Interviewer: The target is a YraN family protein from Litorivivens sp.

Target sequence: MARKVRIISRNFRSRFGEIDLIGYHRQELVFFEVRFRRHQHYGGAAMSVDRRKQQRLLKTAQFYLTANPDAQTKPCRFDVLAITLDNSQLEYTWYKAAFTATDIYPDAF

Starting nanobody, numbered sequentially: EVQLVESGGGLVQAGESLRLSCAASGSLDNVDYIGWYRQPPGKQREGVAAIVGSLPRFYAESVKGRFAISKANAKNTVYLQMNSLRPEDTAVYYCKVKKGSSKYWGQGTQVTVSS

Here is the predicted structure of the unmutated complex.
Amino acid sequence: MARKVRIISRNFRSRFGEIDLIGYHRQELVFFEVRFRRHQHYGGAAMSVDRRKQQRLLKTAQFYLTANPDAQTKPCRFDVLAITLDNSQLEYTWYKAAFTATDIYPDAF
Amino acid sequence: EVQLVESGGGLVQAGESLRLSCAASGSLDNVDYIGWYRQPPGKQREGVAAIVGSLPRFYAESVKGRFAISKANAKNTVYLQMNSLRPEDTAVYYCKVKKGSSKYWGQGTQVTVSS
């Protein structure tokens, strides 16, 4: 399968937190939160990111953009990669746009 | 208090471009977000594009790839570059700034896109 994401940073840290992966997908700058689970939830909702974590990710993304001017013109997106162990095999699920500016500021959109 | 004045609206043909400006009476450096919103005829106001914090930019799906938000801090001005305009983009466009508990709106500028 051709990779659609170009990873450009791993474990980027700031005083407010860290972002697990940063990359480009379809002209968007994507900040990934990686979540590890032992079991898949049957009929469950997608993994959510609580508001405090969302704010820390936004602040950390801002530090990344300050340090990387070339990335500043790209639309931003926050995704979740859920990794599950199933019979000793790793499976992943990609939740695109797992949260947006509206989740942080409900009246922003 | 921040006063916002939009400009750059007008009548254009489908496929053409417009650039909207939002001039602020004060600094835009320490705001929660700044954005563009639009109200199509007979419809509710909807978000178009926003800068949240100081740098991250977010767009509505309907405009992604066609519109670009930018900010000129030295001029206290926010822009919306609108390319490949469609009749569905016809609306009154508003600039909004949120600073702390306060929200400030501009008066709006009309954009009309004819086929």

Designer: The structures and binding outcomes here are all computed, not measured.

Interviewer: Is the Y33I/Y59M variant predicted to bind less well than the starting design?

Designer: Yes, weaker binding is predicted. The binder's Y33, in CDR1, touches target Y105, D107 and A108 and hydrogen-bonds to D107, while its Y59, in CDR2, rests on target P75. The variant cannot be placed reliably. Isoleucine's side chain cannot hydrogen-bond, which may matter, but either swap could be responsible.

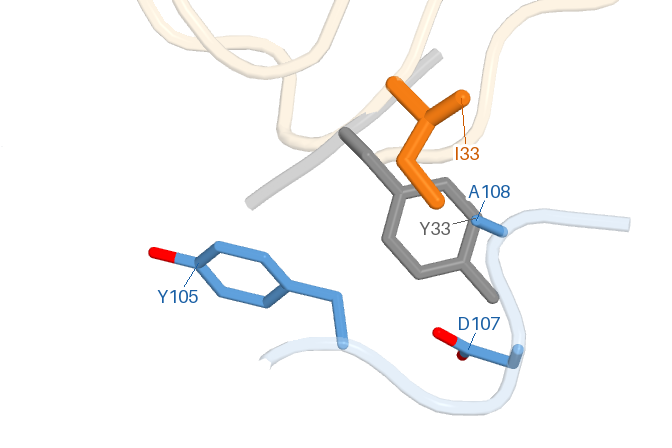
Y33I near target Y105, D107 and A108, with the old side chain gray, the new one orange and target residues blue. In every panel, a dashed line is a polar contact in that particular model; the description keeps to bonds found in a majority of the models.

Interviewer: If the binder carries S54D/L55P, does predicted binding get stronger?

Designer: No, it is predicted to weaken. In CDR2, S54 hydrogen-bonds to target Q62, and L55 lies against target L65, T66 and Q72. No dependable arrangement emerges after the swaps. Proline has less reach and no backbone NH, so it may suit this helix-facing spot poorly.

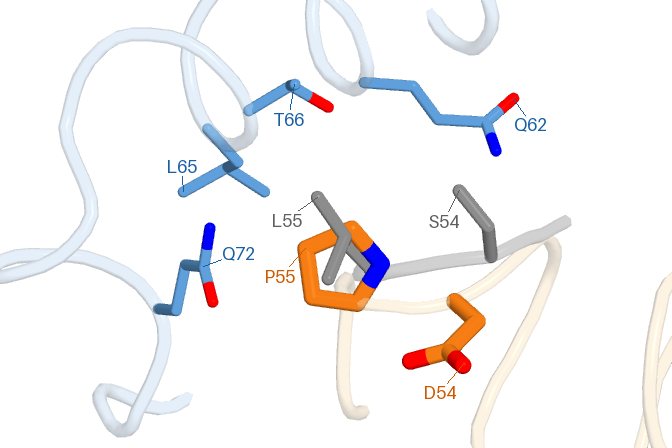
L55P and S54D with target Q62, L65, T66 and Q72.

Interviewer: Is the interaction likely to be reinforced by G53R/K96L?

Designer: No, the prediction has it undermined, with an uncertain binding geometry. The binder's G53 only grazes target Q62, whereas K96, in CDR3, hydrogen-bonds to the backbone of target D107. Leucine cannot make that bond, and arginine adds bulk and charge near target K59. Either might hurt.

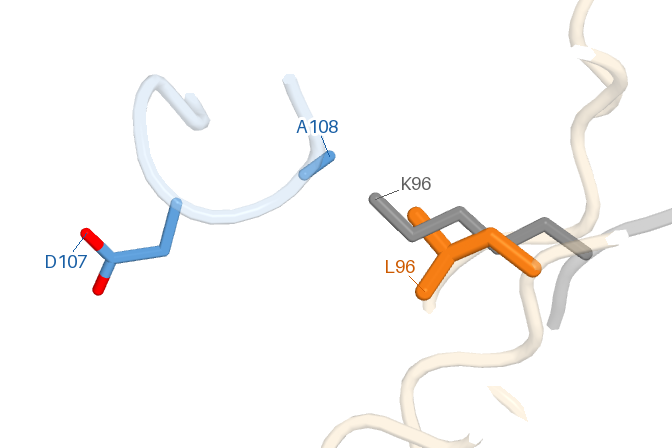
K96L beside target D107 and A108.

Interviewer: With V52L, would the binder be expected to hold on more firmly?

Designer: Yes, more firmly in the prediction, so this becomes the running best. In CDR2, V52 touches target L58 and Y105. Leucine keeps both and also reaches A101 and I104. This lone swap suggests that a slightly longer aliphatic side chain fills the hydrophobic space more fully.

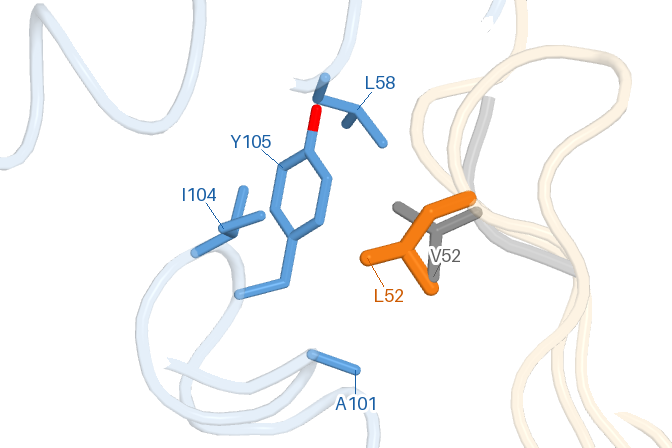
V52L among target L58, A101, I104 and Y105.

Interviewer: Would ordering A50D/L52Y give me a better binder than I have now?

Designer: No, a far worse one is expected, with no trustworthy fit. The binder's A50 sits against target F109, so aspartate would bring a charge up to a nonpolar ring. Tyrosine may also be too large for the space L52 fills.

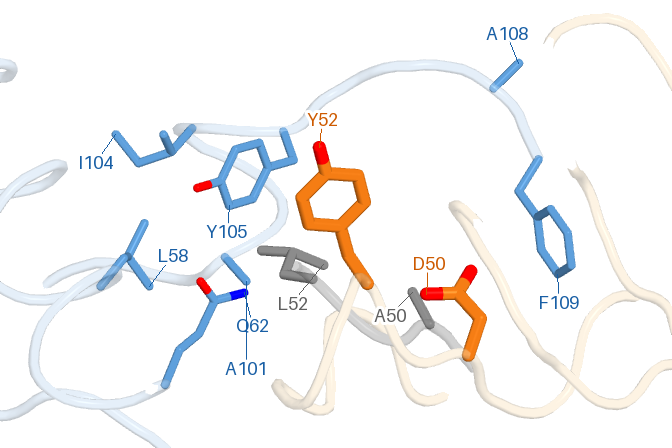
L52Y and A50D with target L58, A101, I104, Y105 and F109.

Interviewer: Does R57L/Y59K cost us anything in predicted binding?

Designer: Yes, a large loss is predicted. The binder's R57 hydrogen-bonds to the backbone of target Q72 and pairs backbone to backbone with C76, while Y59 covers target P75. The variant has no clear placement, but it plausibly misses both a polar side chain at 57 and a ring against that proline.

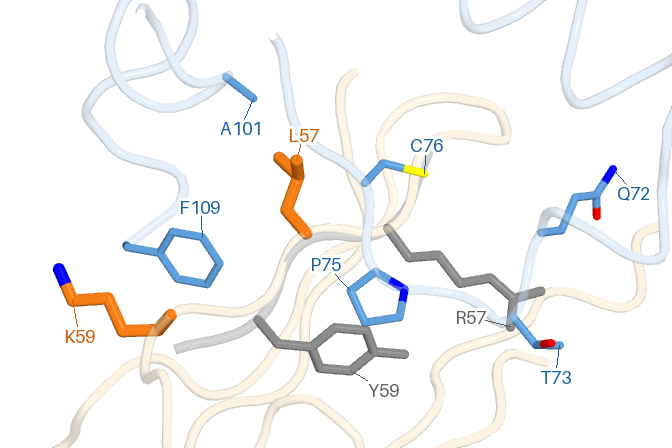
R57L and Y59K near target Q72, T73, P75 and C76.

Interviewer: Is G53L/P56V expected to bind less well than the running best?

Designer: No, better binding is predicted, and both swaps carry forward. Where glycine hardly meets the target, L53 lies along its L58, K59 and Q62, with a backbone hydrogen bond to Q62. V56 keeps proline's contacts with target L58 and C76, trading Q62 and L65 for F78. The binder's R57 and F58 pick up target T73 and T100, respectively. The added nonpolar coverage seems to outweigh S54 losing its bonds to Q62 and L52 leaving I104.

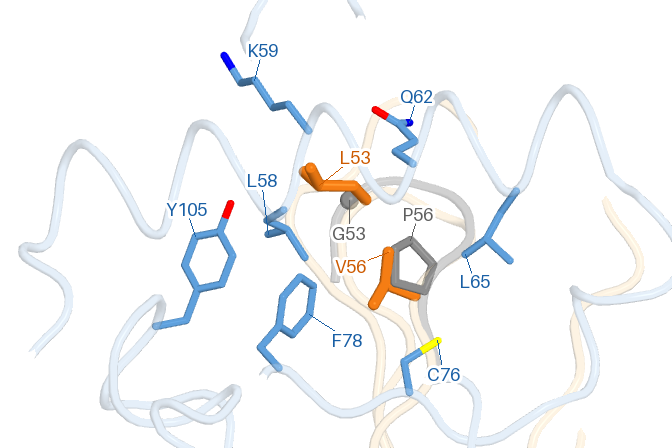
P56V and G53L with target L58, K59, Q62, C76 and F78.

Interviewer: If the binder carries R57K/K98R, does predicted binding get stronger?

Designer: Yes, it is predicted to, making this the running best. K57 keeps the bonds to target Q72 and C76 but lets go of T73. In CDR3, K98 only brushes target Y105, whereas R98 rests against it and forms a salt bridge with D107. The binder's K96 gains a salt bridge to D107 too. Better charge pairing is a plausible explanation, though neither swap is isolated.

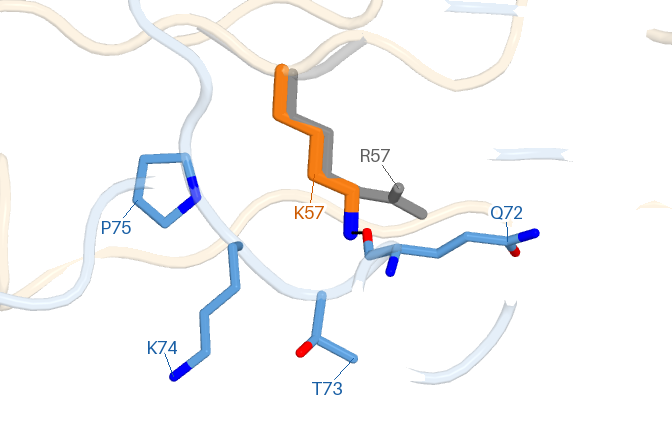
R57K beside target Q72, T73, K74 and P75.

Interviewer: Is the interaction likely to be reinforced by D32N/K57R?

Designer: No, it is predicted to be undermined. In CDR1, N32 keeps aspartate's contact with target Y105 and adds a hydrogen bond. R57 regains target T73, while the binder's framework K64 loses some contact with target E28. These contacts don't explain the decline well.

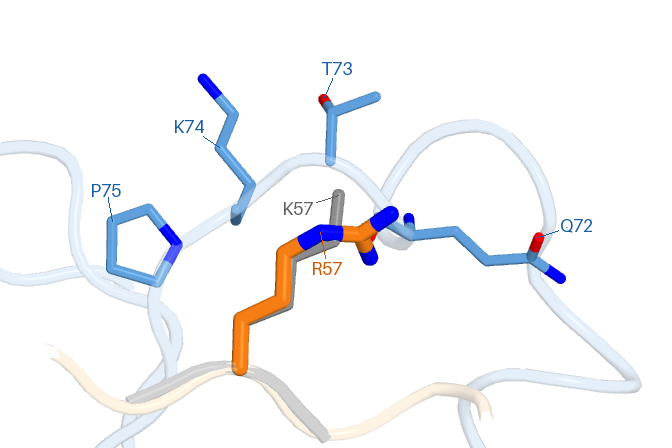
K57R beside target Q72, T73, K74 and P75.

Interviewer: With L52F/V56P, would the binder be expected to hold on more firmly?

Designer: No, far less firmly in the prediction, which finds no convincing complex. L52 fits among target L58, A101 and Y105, and V56 reaches target C76 and F78. Earlier designs accommodate proline at 56, and both variants with a ring at 52 fare badly, so I suspect crowding there. Proline could also clash with the changes made since.

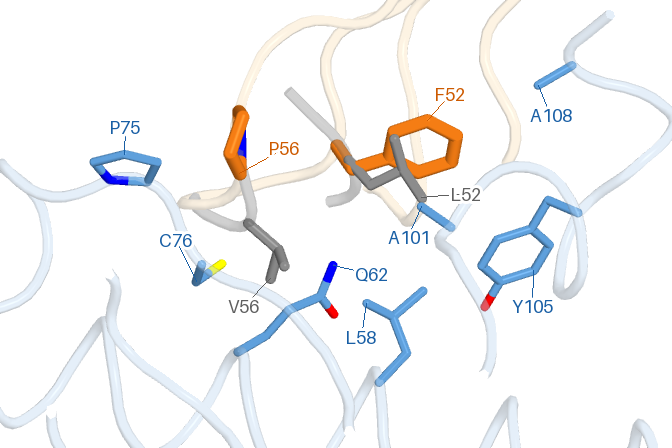
L52F and V56P with target L58, Q62, C76, A101 and Y105.

Interviewer: Would ordering L55F/R98E give me a better binder?

Designer: No, a much worse one is expected, and its placement is unresolved. R98 forms a salt bridge with target D107, and glutamate puts a like charge there instead, which probably repels it. That obscures whether phenylalanine could take over L55's contacts with target L65, T66 and Q72.

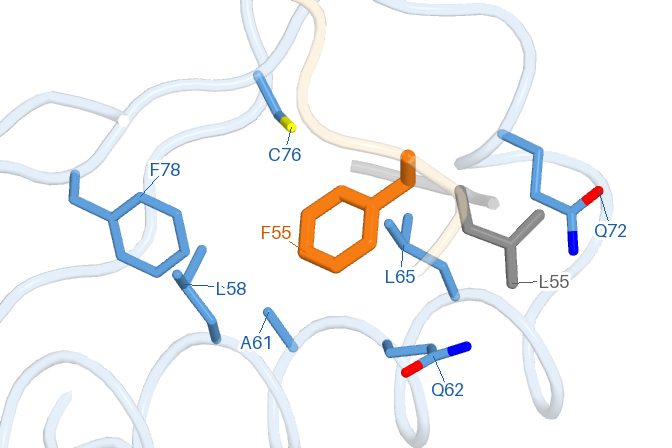
L55F near target Q62, L65 and Q72.

Interviewer: Does L53S/V56T cost us anything?

Designer: Yes, a great deal of predicted binding, along with any well-defined fit. Both binder residues touch target L58, and V56 also meets C76 and F78. Serine removes most of leucine's surface, while threonine keeps valine's shape but replaces a methyl with a hydroxyl. This patch appears to prefer nonpolar partners.

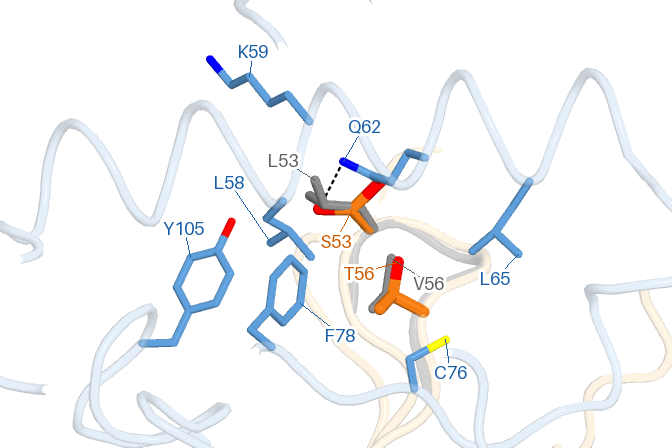
V56T and L53S with target L58, K59, Q62, C76 and F78.

Interviewer: Is F58H/K96L predicted to bind less well than the running best?

Designer: Yes, far weaker binding is predicted, without a credible arrangement. The binder's F58 nestles among target F78, T100, A101 and F109, a largely hydrophobic setting for the smaller, polar histidine. Leucine at 96 also forfeits the hydrogen bond and salt bridge to target D107. Both could contribute.

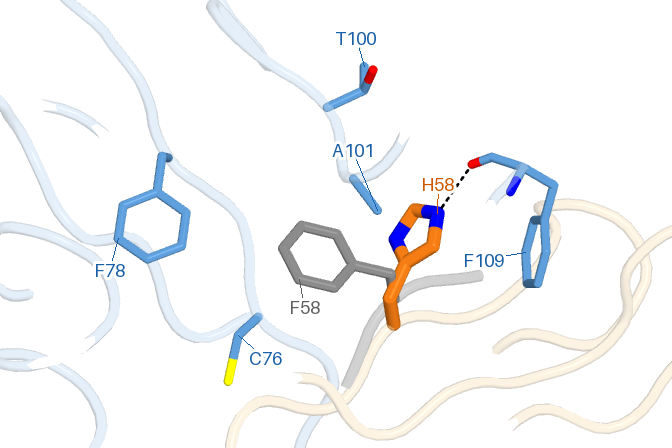
F58H among target F78, T100, A101 and F109.

Interviewer: If the binder carries S54E/L55Y, does predicted binding get stronger?

Designer: Yes, it is predicted to strengthen, and this is the new running best. S54 has no lasting target contact at this stage, but E54 lies against target Q62. Y55 retains leucine's contacts with target L65, T66 and Q72. Both new residues hydrogen-bond to Q62 through their backbones, while L53 gives up its own such bond. L52 also recovers target I104, and V56 reaches A61. The whole loop may simply sit better against the helix.

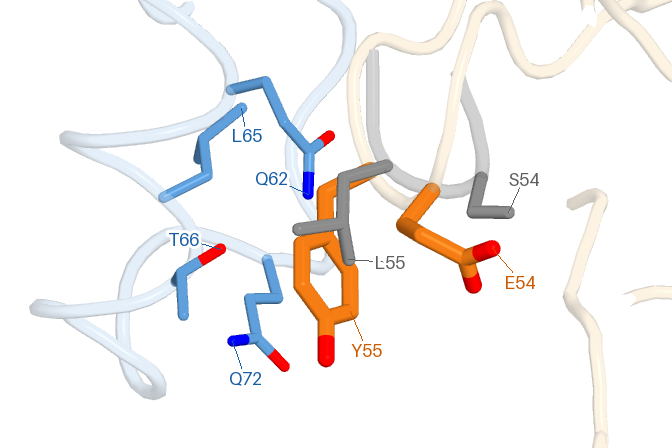
L55Y and S54E with target Q62, L65, T66 and Q72.

Interviewer: Is the interaction likely to be reinforced by Y33I/Y59F?

Designer: No, it is predicted to suffer. F59 still covers target P75, as tyrosine does. I33 keeps target Y105 and A108 but loses all contact with D107, including the hydrogen bonds. That makes position 33 the likelier cause.

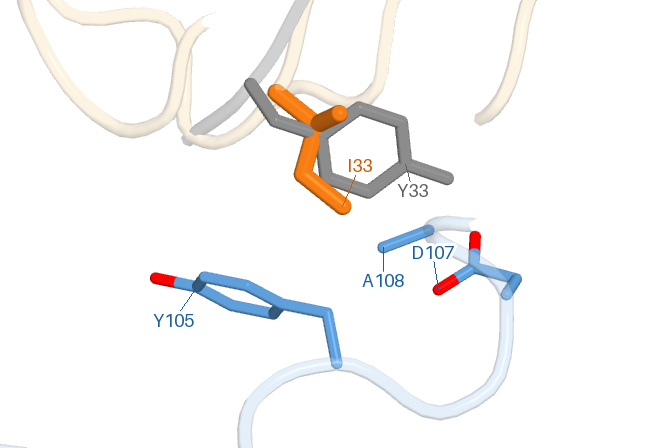
Y33I beside target Y105, D107 and A108.

Interviewer: With D32N/L53Y, would the binder be expected to hold on more firmly?

Designer: No, far less firmly in the prediction. N32 again adds a hydrogen bond to target Y105, and Y53 touches the same target residues as leucine: L58, K59 and Q62. The contacts don't account for the drop. Both variants with D32N lose ground, though always alongside another swap.

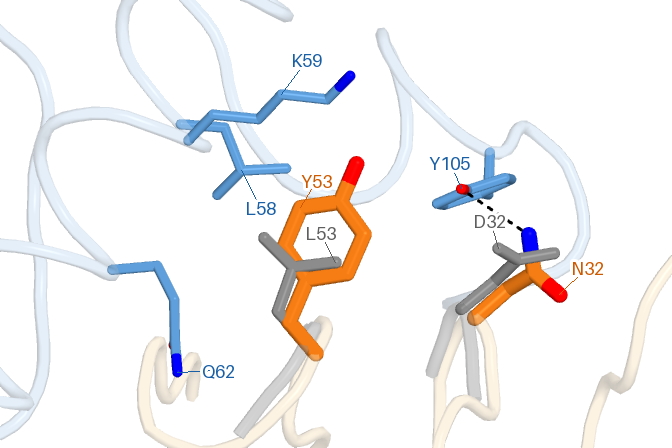
L53Y and D32N with target L58, K59, Q62 and Y105.

Interviewer: Would ordering Y33R/Y55F give me a better binder?

Designer: No, a far worse one is expected, with no reliable placement. Arginine replaces the ring that bonds to target D107 and lies against Y105 and A108. Phenylalanine removes only a hydroxyl from the side chain facing target L65, T66 and Q72. The first change is more drastic, but their effects can't be separated.

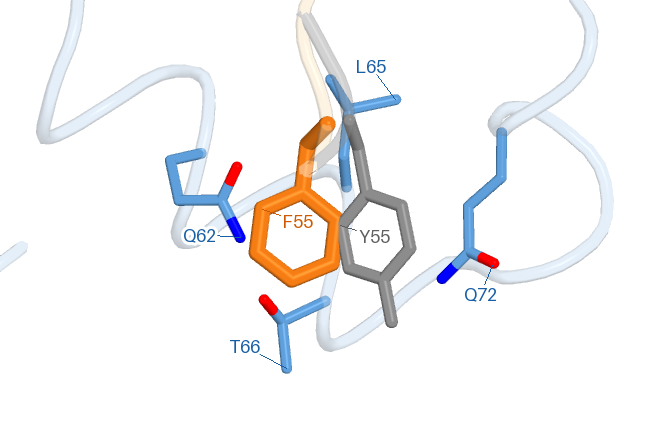
Y55F, laid onto the earlier design's pose, near target Q62, L65, T66 and Q72.

Interviewer: Does Y33R/K57R cost us anything?

Designer: Yes, a large loss is predicted. R33 forms no salt bridge with target D107. It leaves D107 and A108, lies against A101, Y105 and F109, and bonds to the backbone of Y105, probably putting its charge in unsuitable surroundings. R57 regains target T73 and framework Y37 gains target F109, while E54 loses some contact with target Q62.

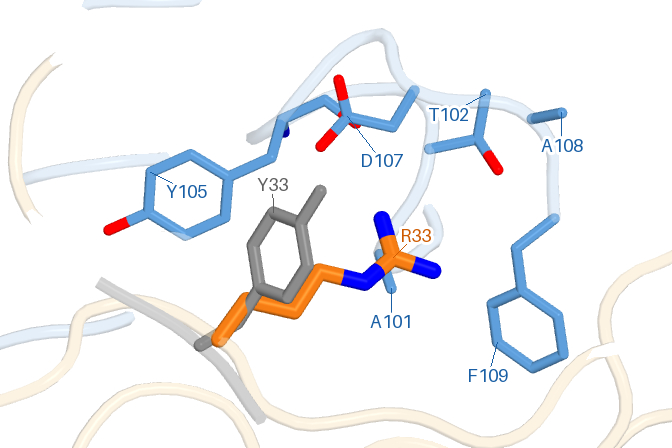
Y33R among target A101, Y105, D107, A108 and F109.

Interviewer: Is Y33I/Y55S expected to bind less well than the running best?

Designer: Yes, much weaker binding is expected. I33 touches target Y105, D107 and A108 but makes no hydrogen bonds. S55 keeps only target L65, losing T66, Q72 and the bond to Q62. E54 also leaves Q62, and L52 leaves I104. New contacts from the binder's Y37 and R98 near target D107 apparently can't make up for the loosened CDR2.

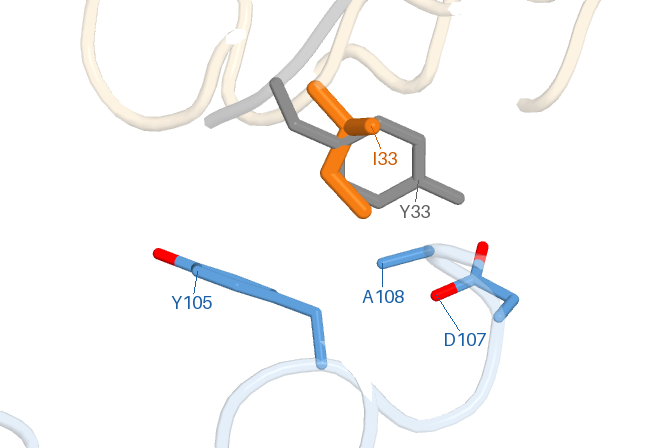
Y33I with target Y105, D107 and A108.

Interviewer: Which design comes out best overall?

Designer: The one carrying V52L/G53L/S54E/L55Y/P56V/R57K/K98R. It is predicted to bind far better than the start, with a confidently modelled interface.

Final sequence: EVQLVESGGGLVQAGESLRLSCAASGSLDNVDYIGWYRQPPGKQREGVAAILLEYVKFYAESVKGRFAISKANAKNTVYLQMNSLRPEDTAVYYCKVRKGSSKYWGQGTQVTVSS

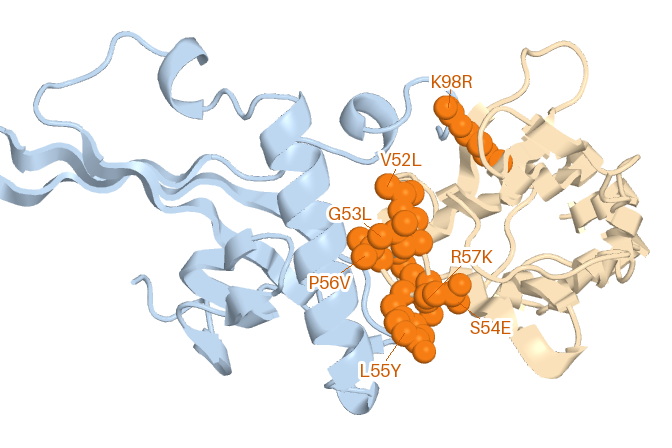
The whole final complex, with the target pale blue, the binder pale orange and side chains that differ from the start as orange spheres.

Interviewer: What does this target want from a binder?

Designer: The predictions favor a CDR2 that covers the hydrophobic surface around target L58, F78, A101 and F109. That means a small A50, medium aliphatic side chains at 52, 53 and 56, and phenylalanine at 58. They also favor E54 and Y55 against the helix bearing target Q62, K57 bonding to the backbones of target Q72 and C76, and a ring at 59 over target P75.

Around target Y105 through A108, they favor keeping the binder's D32, Y33 and Y37, with positive K96, R98 and K103 paired to target D107. Framework K64 supplies another salt bridge, to target E28.

They disfavor rings at binder positions 52 and 53, polar swaps at 50, 53, 56 and 58, proline or serine at 55, replacing Y33, and removing positive charge near target D107. Only V52L is tested alone, so the other preferences are inferred from paired swaps and modelled contacts.